# Fitting a minibinder to the helix and strands of an RNA-binding protein

The binder covers a surface where a helix of the target runs beside a stretch of strand, presenting a mix of nonpolar, polar and charged side chains. The target is an RNA-binding protein, or possibly one domain of it, from unclassified Candidatus Omnitrophota.

Target sequence: MLDGILRNLGGGKVSQAGILGAVWAKAIGEAGAKHAKPMDIREGVLIVHVDSSSWLHKLTMEKMKILAQIKNELGESQVKDIKLRIGER

The binder has 66 residues and meets this surface with two helices.

Starting design: MNLSRKEKEELLEILLKEFPIVFAGLKFAEFQYKEAGKISKEQYRRAHNFFEDFVDIIQDVQSELN

Here is the predicted structure of the unmutated complex.
């Protein structure tokens, strides 16, 4: 799936951060994406930095729904979990 | 922790019910520090750390159920 997406974007290897950012923004909406940014995937865990306690609270309440949407876009073998933390981009 | 799946589901349910209260407590501490001047920066930081710890616990249980 990711290989097909990368080929459709017209060039060899597009950064994994760019792909994760796009899928993330689709899952949580453009407003949320301004406050919560995917930083890395480690051992299937998507690490996300959130810029405020209000957004951390909101996204933690919605995490299982968000994870299901991410799995649908990337495949369950690519992302198994999300870890949300307060942090700078 | 050696909890059954059903026990983990029950724990998560309790944690999510308490989460809005914990969040409201943080917002009250924020008001007490930033607006009312009634608590120190250190006291506010401790309230924020407690909130983040609570989030970590929720996420740990969520991860056990994935």
């Amino acid at each position: 799936m990711l290989d097909g997406i990368l080929r459709n974007l017209g060039g060899g290897k597009v950064s994994q951060a760019g792909i994760l950012g796009a899928v993330w923004a689709k899952a949580i909406g453009e407003a949320g994406a301004k406050h919560a940014k995917p930083m890395d995937i480690r051992e299937g865990v998507l690490i996300v930095h959130v810029d405020s306690s209000s957004w951390l609270h909101k996204l933690t309440m919605e995490k299982m729904k968000i994870l299901a949407q991410i799995k649908n876009e990337l495949g369950e073998s690519q992302v198994k979990d999300i870890k949300l933390r307060i942090g700078e981009r | 922790m050696n909890l059954s799946r059903k026990e983990k589901e029950e724990l998560l349910e309790i944690l999510l019910k308490e989460f809005p209260i914990v969040f409201a407590g943080l917002k009250f501490a924020e008001f007490q520090y930033k607006e009312a001047g009634k608590i120190s920066k250190e006291q506010y930081r401790r309230a924020h750390n407690f909130f983040e710890d609570f989030v970590d616990i929720i996420q740990d249980v969520q991860s056990e159920l994935n």

Nothing here is measured: the structures are predicted, and every effect reflects a computed rating of the interface. Each candidate mutates the incumbent, the best binder so far, and is compared with it.

## Where the first helix meets the target helix

Problem 1. What happens when the binder takes Phe19→Ser in its first helix and Gln59→Phe in its second?

Solution. The candidate scores far below the starting design. Originally, Phe19 rests against target His57, Thr60 and Met61, while Gln59 hydrogen-bonds to target Lys63 and the backbone of Leu84. The variant cannot be placed reliably. Losing nonpolar bulk and a hydrogen-bonding amide together is a plausible cause, but their shares cannot be separated.

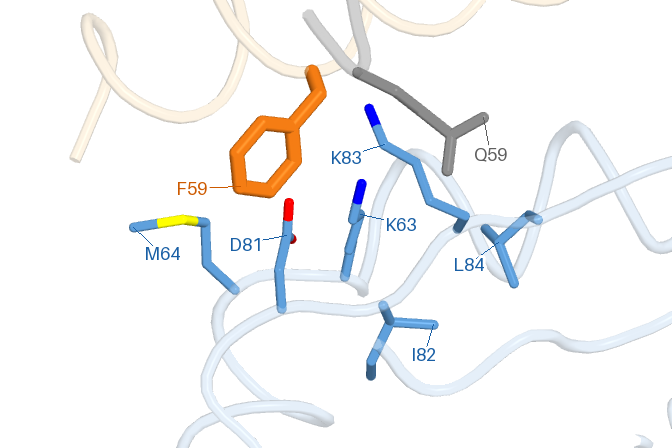
Gln59→Phe near target Lys63, Lys83 and Leu84, with the old side chain gray, the new one orange and target residues blue. Throughout, dashed lines are the polar contacts of just the one model drawn; the text goes by what most predictions agree on, which may be fewer bonds.

Problem 2. How does Phe19→Leu fare on its own?

Solution. It is predicted to stabilize the complex, and the candidate becomes the incumbent. Leu19 keeps the contacts with target His57, Thr60 and Met61. In addition, binder Leu16 now reaches target Met61, and binder Val55 reaches target Thr60. A smaller side chain that is still hydrophobic may let its neighbors settle closer.

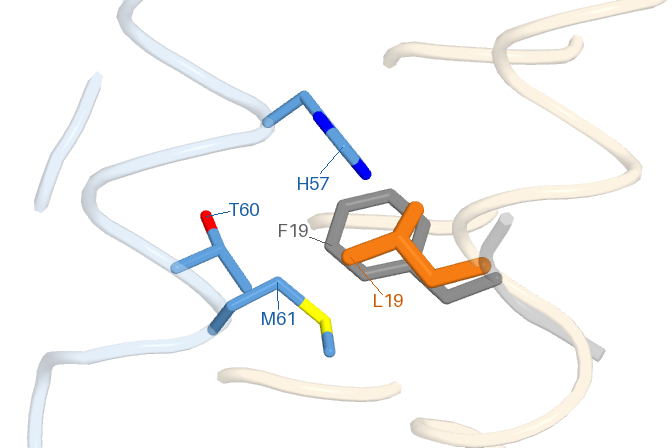
Phe19→Leu beside target His57, Thr60 and Met61.

Problem 3. What does the same exchange do one turn along the helix, as Phe23→Leu?

Solution. This candidate ranks lower, so Phe23 stays. The ring covers target Ser53, Ser54 and His57, whereas leucine misses Ser54. Binder Lys27 gains a hydrogen bond to that serine, but binder Phe51 loses touch with target His57. This patch seems to suit a broad aromatic face.

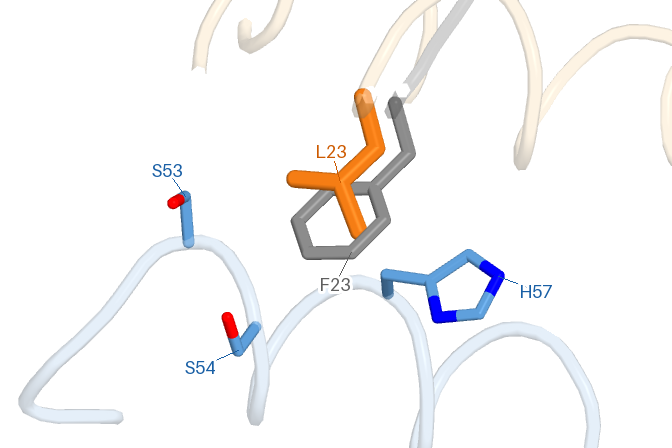
Phe23→Leu with target Ser53, Ser54 and His57.

Problem 4. What follows from pairing Phe23→Ser with Asn66→Tyr at the binder's C-terminus?

Solution. The pair is expected to hurt and is dropped. Ser23 hydrogen-bonds to target His57 but leaves Ser53 and Ser54. Tyr66 spreads over target Lys63, Met64, Leu67 and Asp81, giving up the hydrogen bond that asparagine makes to Asp81. Either loss could outweigh the new contacts.

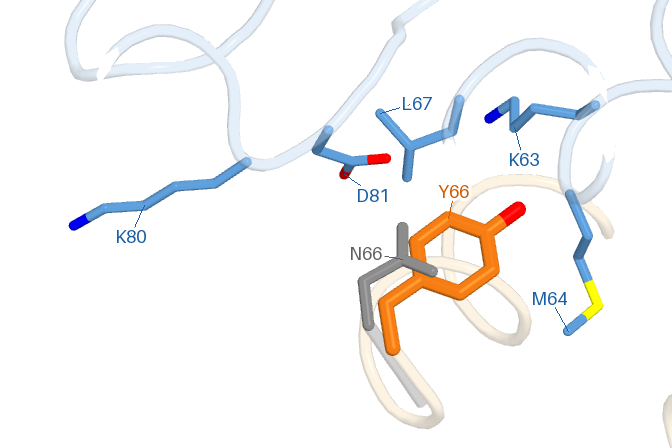
Asn66→Tyr among target Lys63, Met64, Leu67 and Asp81.

Problem 5. Where does a candidate with Leu19→Phe and, in the second helix, Glu42→Lys stand?

Solution. It is inferior by the score, and Leu19 remains. Binder position 42 makes no lasting target contact with either charge. Restoring Phe19 is the likelier cause, since binder Leu16 and Val55 lose the contacts with target Met61 and Thr60 that arrive with leucine.

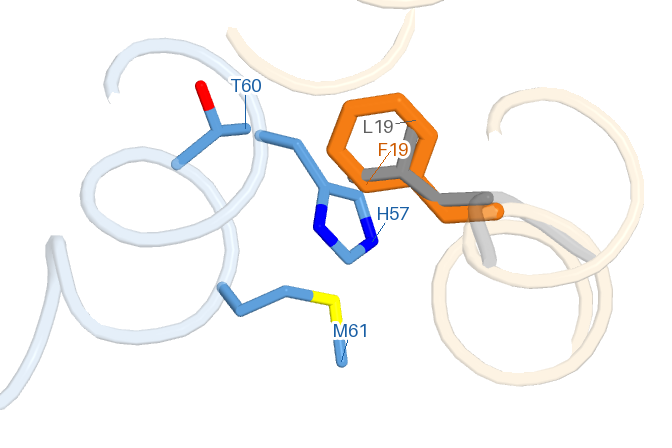
Leu19→Phe next to target His57, Thr60 and Met61.

## Around target Thr60 and Met61

Problem 6. What is the effect of Leu16→Ile in the first helix together with Glu52→Asp in the second?

Solution. They are predicted to destabilize the complex greatly, and neither is kept. In the incumbent, Leu16 touches target Met61 and Glu52 lies against target Ile86. Isoleucine branches nearer the backbone and aspartate is shorter, so both might lose reach. With no dependable placement for the variant, that remains a guess.

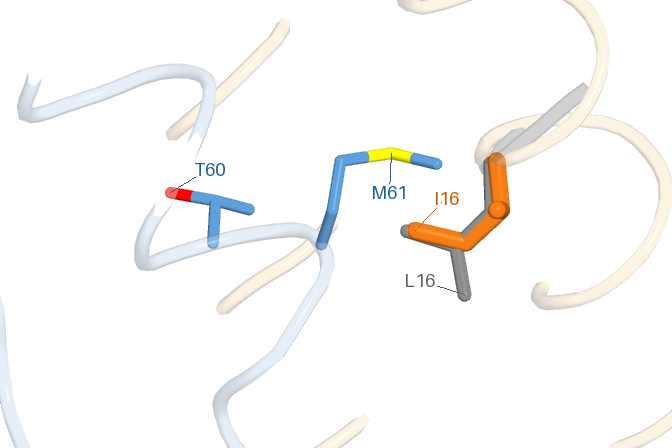
Leu16→Ile near target Thr60 and Met61, with the variant overlaid on the earlier design's pose.

Problem 7. Suppose Leu16→Lys comes with Gln62→His, late in the second helix. How does the candidate compare?

Solution. It ranks far lower and is discarded. Lysine puts a charge where leucine meets the nonpolar target Met61. Histidine may be unable to reproduce the hydrogen bonds from Gln62 to target Lys63 and the Thr60 backbone. Both explanations are tentative, because the variant's position on the target is uncertain.

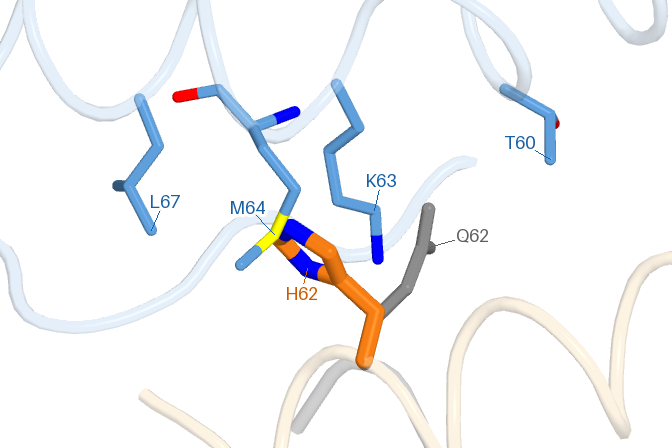
Gln62→His, superimposed on the earlier design's pose, with target Thr60, Lys63, Met64 and Leu67.

Problem 8. How does the design respond to Ile58→Phe in the second helix?

Solution. It scores far below the incumbent, which keeps Ile58. Both side chains lie against target Thr60, and binder Gln59 even gains contact with target Lys83, so the contacts do not explain the drop. The ring may simply be too bulky here.

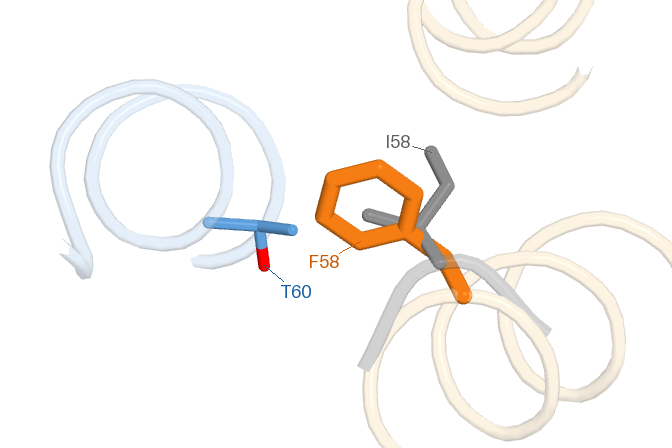
Ile58→Phe against target Thr60.

Problem 9. What comes of Pro20→Asn in the first helix plus Ser63→Ala in the second?

Solution. The candidate is superior by the score, and both mutations carry forward. Pro20 leans on target Met61, whereas Asn20 hydrogen-bonds to target His57. Ala63 loses serine's hydrogen bond to target Asp81 and only grazes it. Binder His48 also gains contact with target Ser53. Removing proline could relax the helix while adding a polar partner, although this candidate alone cannot assign the credit.

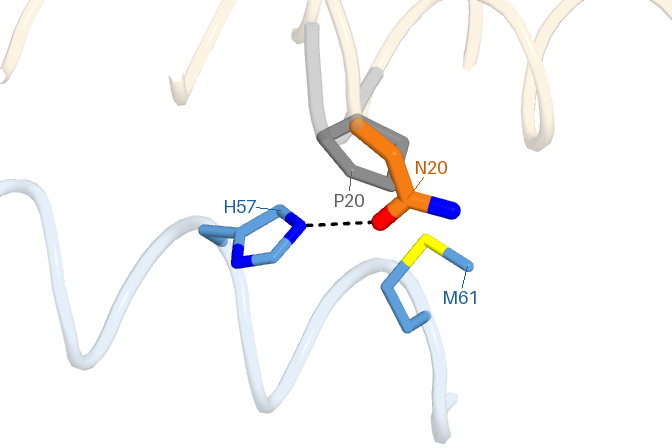
Pro20→Asn with target His57 and Met61.

## The second helix, from target Ser53 to the strand

Problem 10. What does Phe51→Thr do in the second helix?

Solution. The mutation is expected to hurt and is not adopted. Phe51 sits against target Ser53, Leu56 and His57, while threonine holds no consistent contact. Binder His48 also loses target Ser53. The short, partly polar side chain probably cannot fill the space the ring leaves.

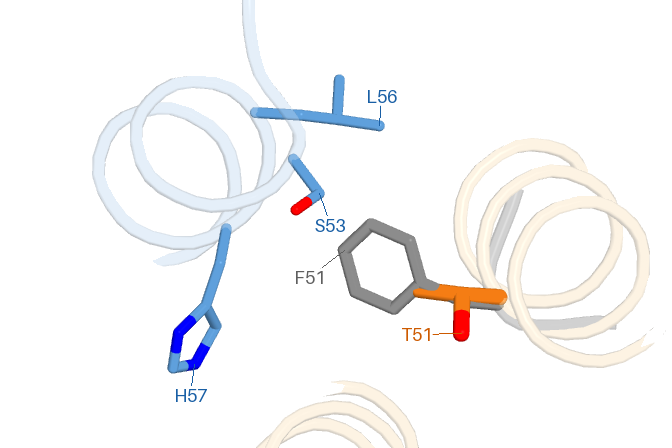
Phe51→Thr facing target Ser53, Leu56 and His57.

Problem 11. How do Leu26→Arg in the first helix and Asp56→His in the second fare together?

Solution. By the score they are far inferior, and the incumbent stands. Leu26 only brushes target Ser53, but Asp56 forms a salt bridge with target Lys83. Histidine removes that negative charge, and arginine adds a long positive side chain. Either might matter, and the prediction offers no trustworthy arrangement to inspect.

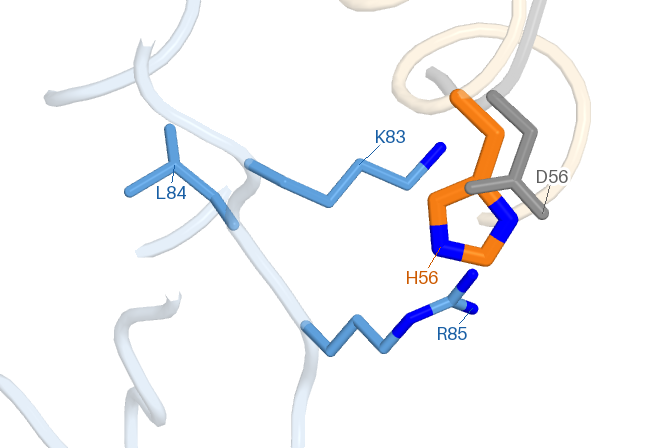
Asp56→His near target Lys83, Leu84 and Arg85, with the variant set onto the earlier design's pose.

Problem 12. Near the end of the second helix, what is the result of Ala63→Asn?

Solution. A large destabilization of the complex is predicted, so Ala63 stays. Alanine makes only glancing contact with target Asp81, and the variant has no reliable docked position, leaving the result unexplained by contacts. Asparagine's greater size or weaker preference for helices may contribute.

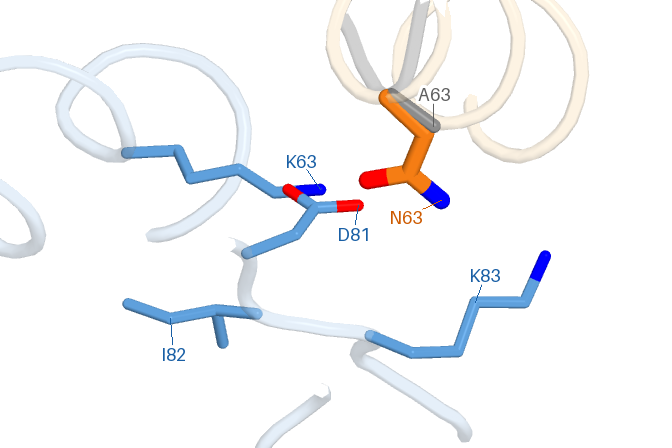
Ala63→Asn, overlaid on the earlier design's pose, beside target Lys63, Asp81, Ile82 and Lys83.

Problem 13. And what of Ala63→Ser at the same position?

Solution. It scores about level with the incumbent, which retains alanine. Serine restores the hydrogen bond to target Asp81, while binder Asn66 loses contact with target Met64. Since either small residue serves here, the gain in Problem 9 most likely comes from Pro20→Asn.

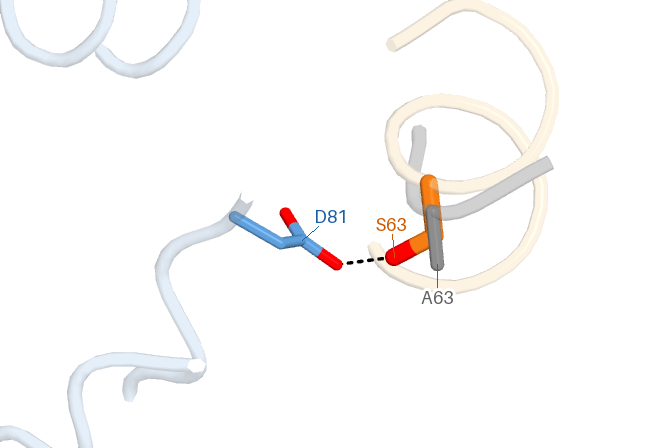
Ala63→Ser next to target Asp81.

Problem 14. What happens with two nonpolar exchanges, Leu26→Met in the first helix and Val55→Leu in the second?

Solution. The candidate ranks far lower and is set aside. Met26, like leucine, hardly meets target Ser53. Leu55 keeps valine's contact with target Leu56 and adds Thr60, but binder His48 loses target Ser53. Extra bulk at position 55 may shift the helix, though neither mutation is tested alone.

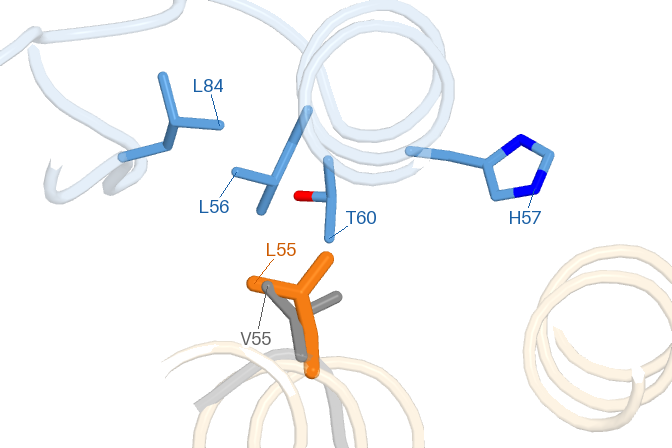
Val55→Leu among target Leu56, His57, Thr60 and Leu84.

Problem 15. How does the binder do with Phe51→Leu and Ala63→Asp, both in the second helix?

Solution. It scores below the incumbent, and neither mutation is retained. Leu51 holds target Ser53 but loses Leu56 and His57. Asp63 brings a negative charge close to target Asp81, and the salt bridge from binder Asp56 to target Lys83 disappears. Reduced packing and charge repulsion are both plausible causes.

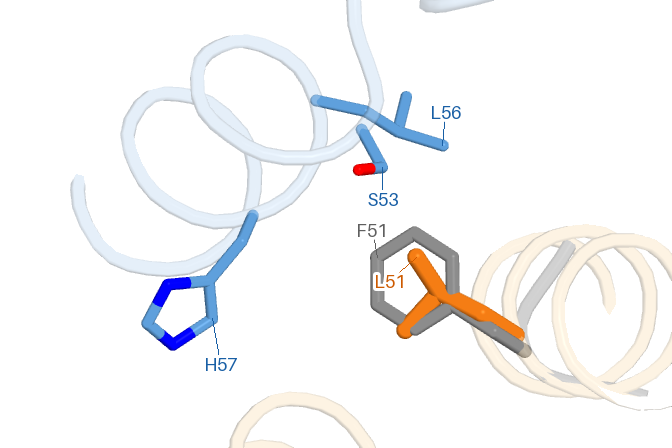
Phe51→Leu with target Ser53, Leu56 and His57.

Problem 16. What does lengthening an acidic side chain in the second helix, Asp60→Glu, do?

Solution. The ranking is essentially unchanged, and Asp60 stays. Aspartate just skims target Lys83, and glutamate finds no regular partner. This position appears peripheral, at least for a mutation that preserves charge.

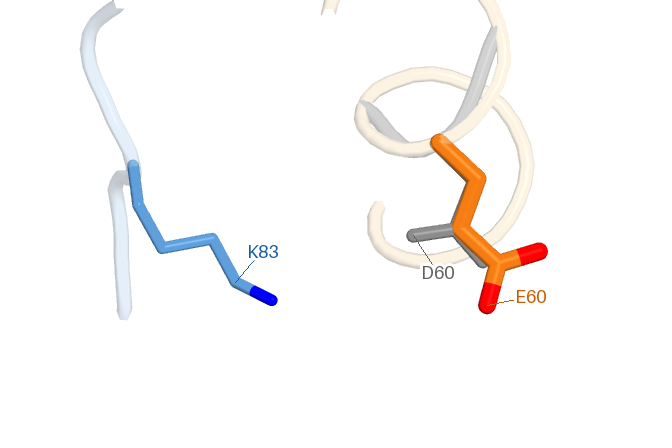
Asp60→Glu near target Lys83.

## The whole interface

The best design is the candidate from Problem 9, carrying Phe19→Leu, Pro20→Asn and Ser63→Ala. It scores far above the start, and its interface is predicted with confidence.

Final design: MNLSRKEKEELLEILLKELNIVFAGLKFAEFQYKEAGKISKEQYRRAHNFFEDFVDIIQDVQAELN

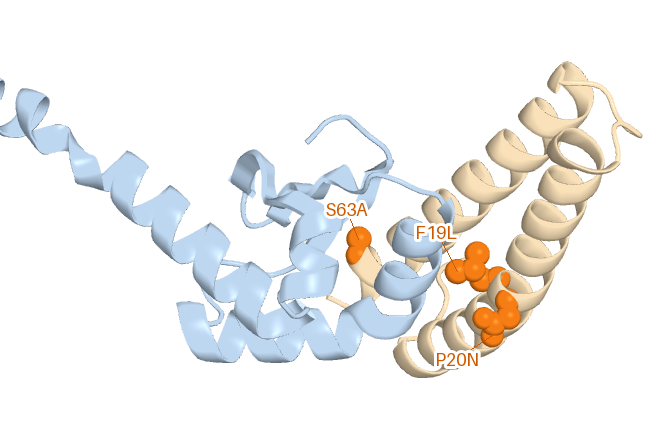
The final complex, with the target pale blue, the binder pale orange and side chains that differ from the start as orange spheres.

Along the target helix, the predictions favor hydrophobic side chains of particular sizes. Binder Phe23 and Phe51 supply aromatic faces around target Ser53 and His57, while leucine is preferred to phenylalanine at binder position 19, over target Thr60 and Met61. Binder Leu16, Val55 and Ile58 complete this patch, and Asn20 adds a hydrogen bond to target His57.

Toward the strand, the favored design relies more on polar partners. Binder Asp56 pairs with target Lys83, binder Gln59 and Gln62 hydrogen-bond to target Lys63 and the target backbone, and binder Asn66 bonds to target Asp81. These positions change only in paired mutations, so their individual importance is less certain. Binder position 63 does best with a small residue, alanine or serine.

The predictions argue against shrinking the rings at binder positions 23 and 51, placing phenylalanine at 58, or putting asparagine at 63. More tentatively, they disfavor extra bulk at 55, a charge at 16 and an acid facing target Asp81. Overall, they favor a closely fitted nonpolar patch bordered by well-placed polar groups.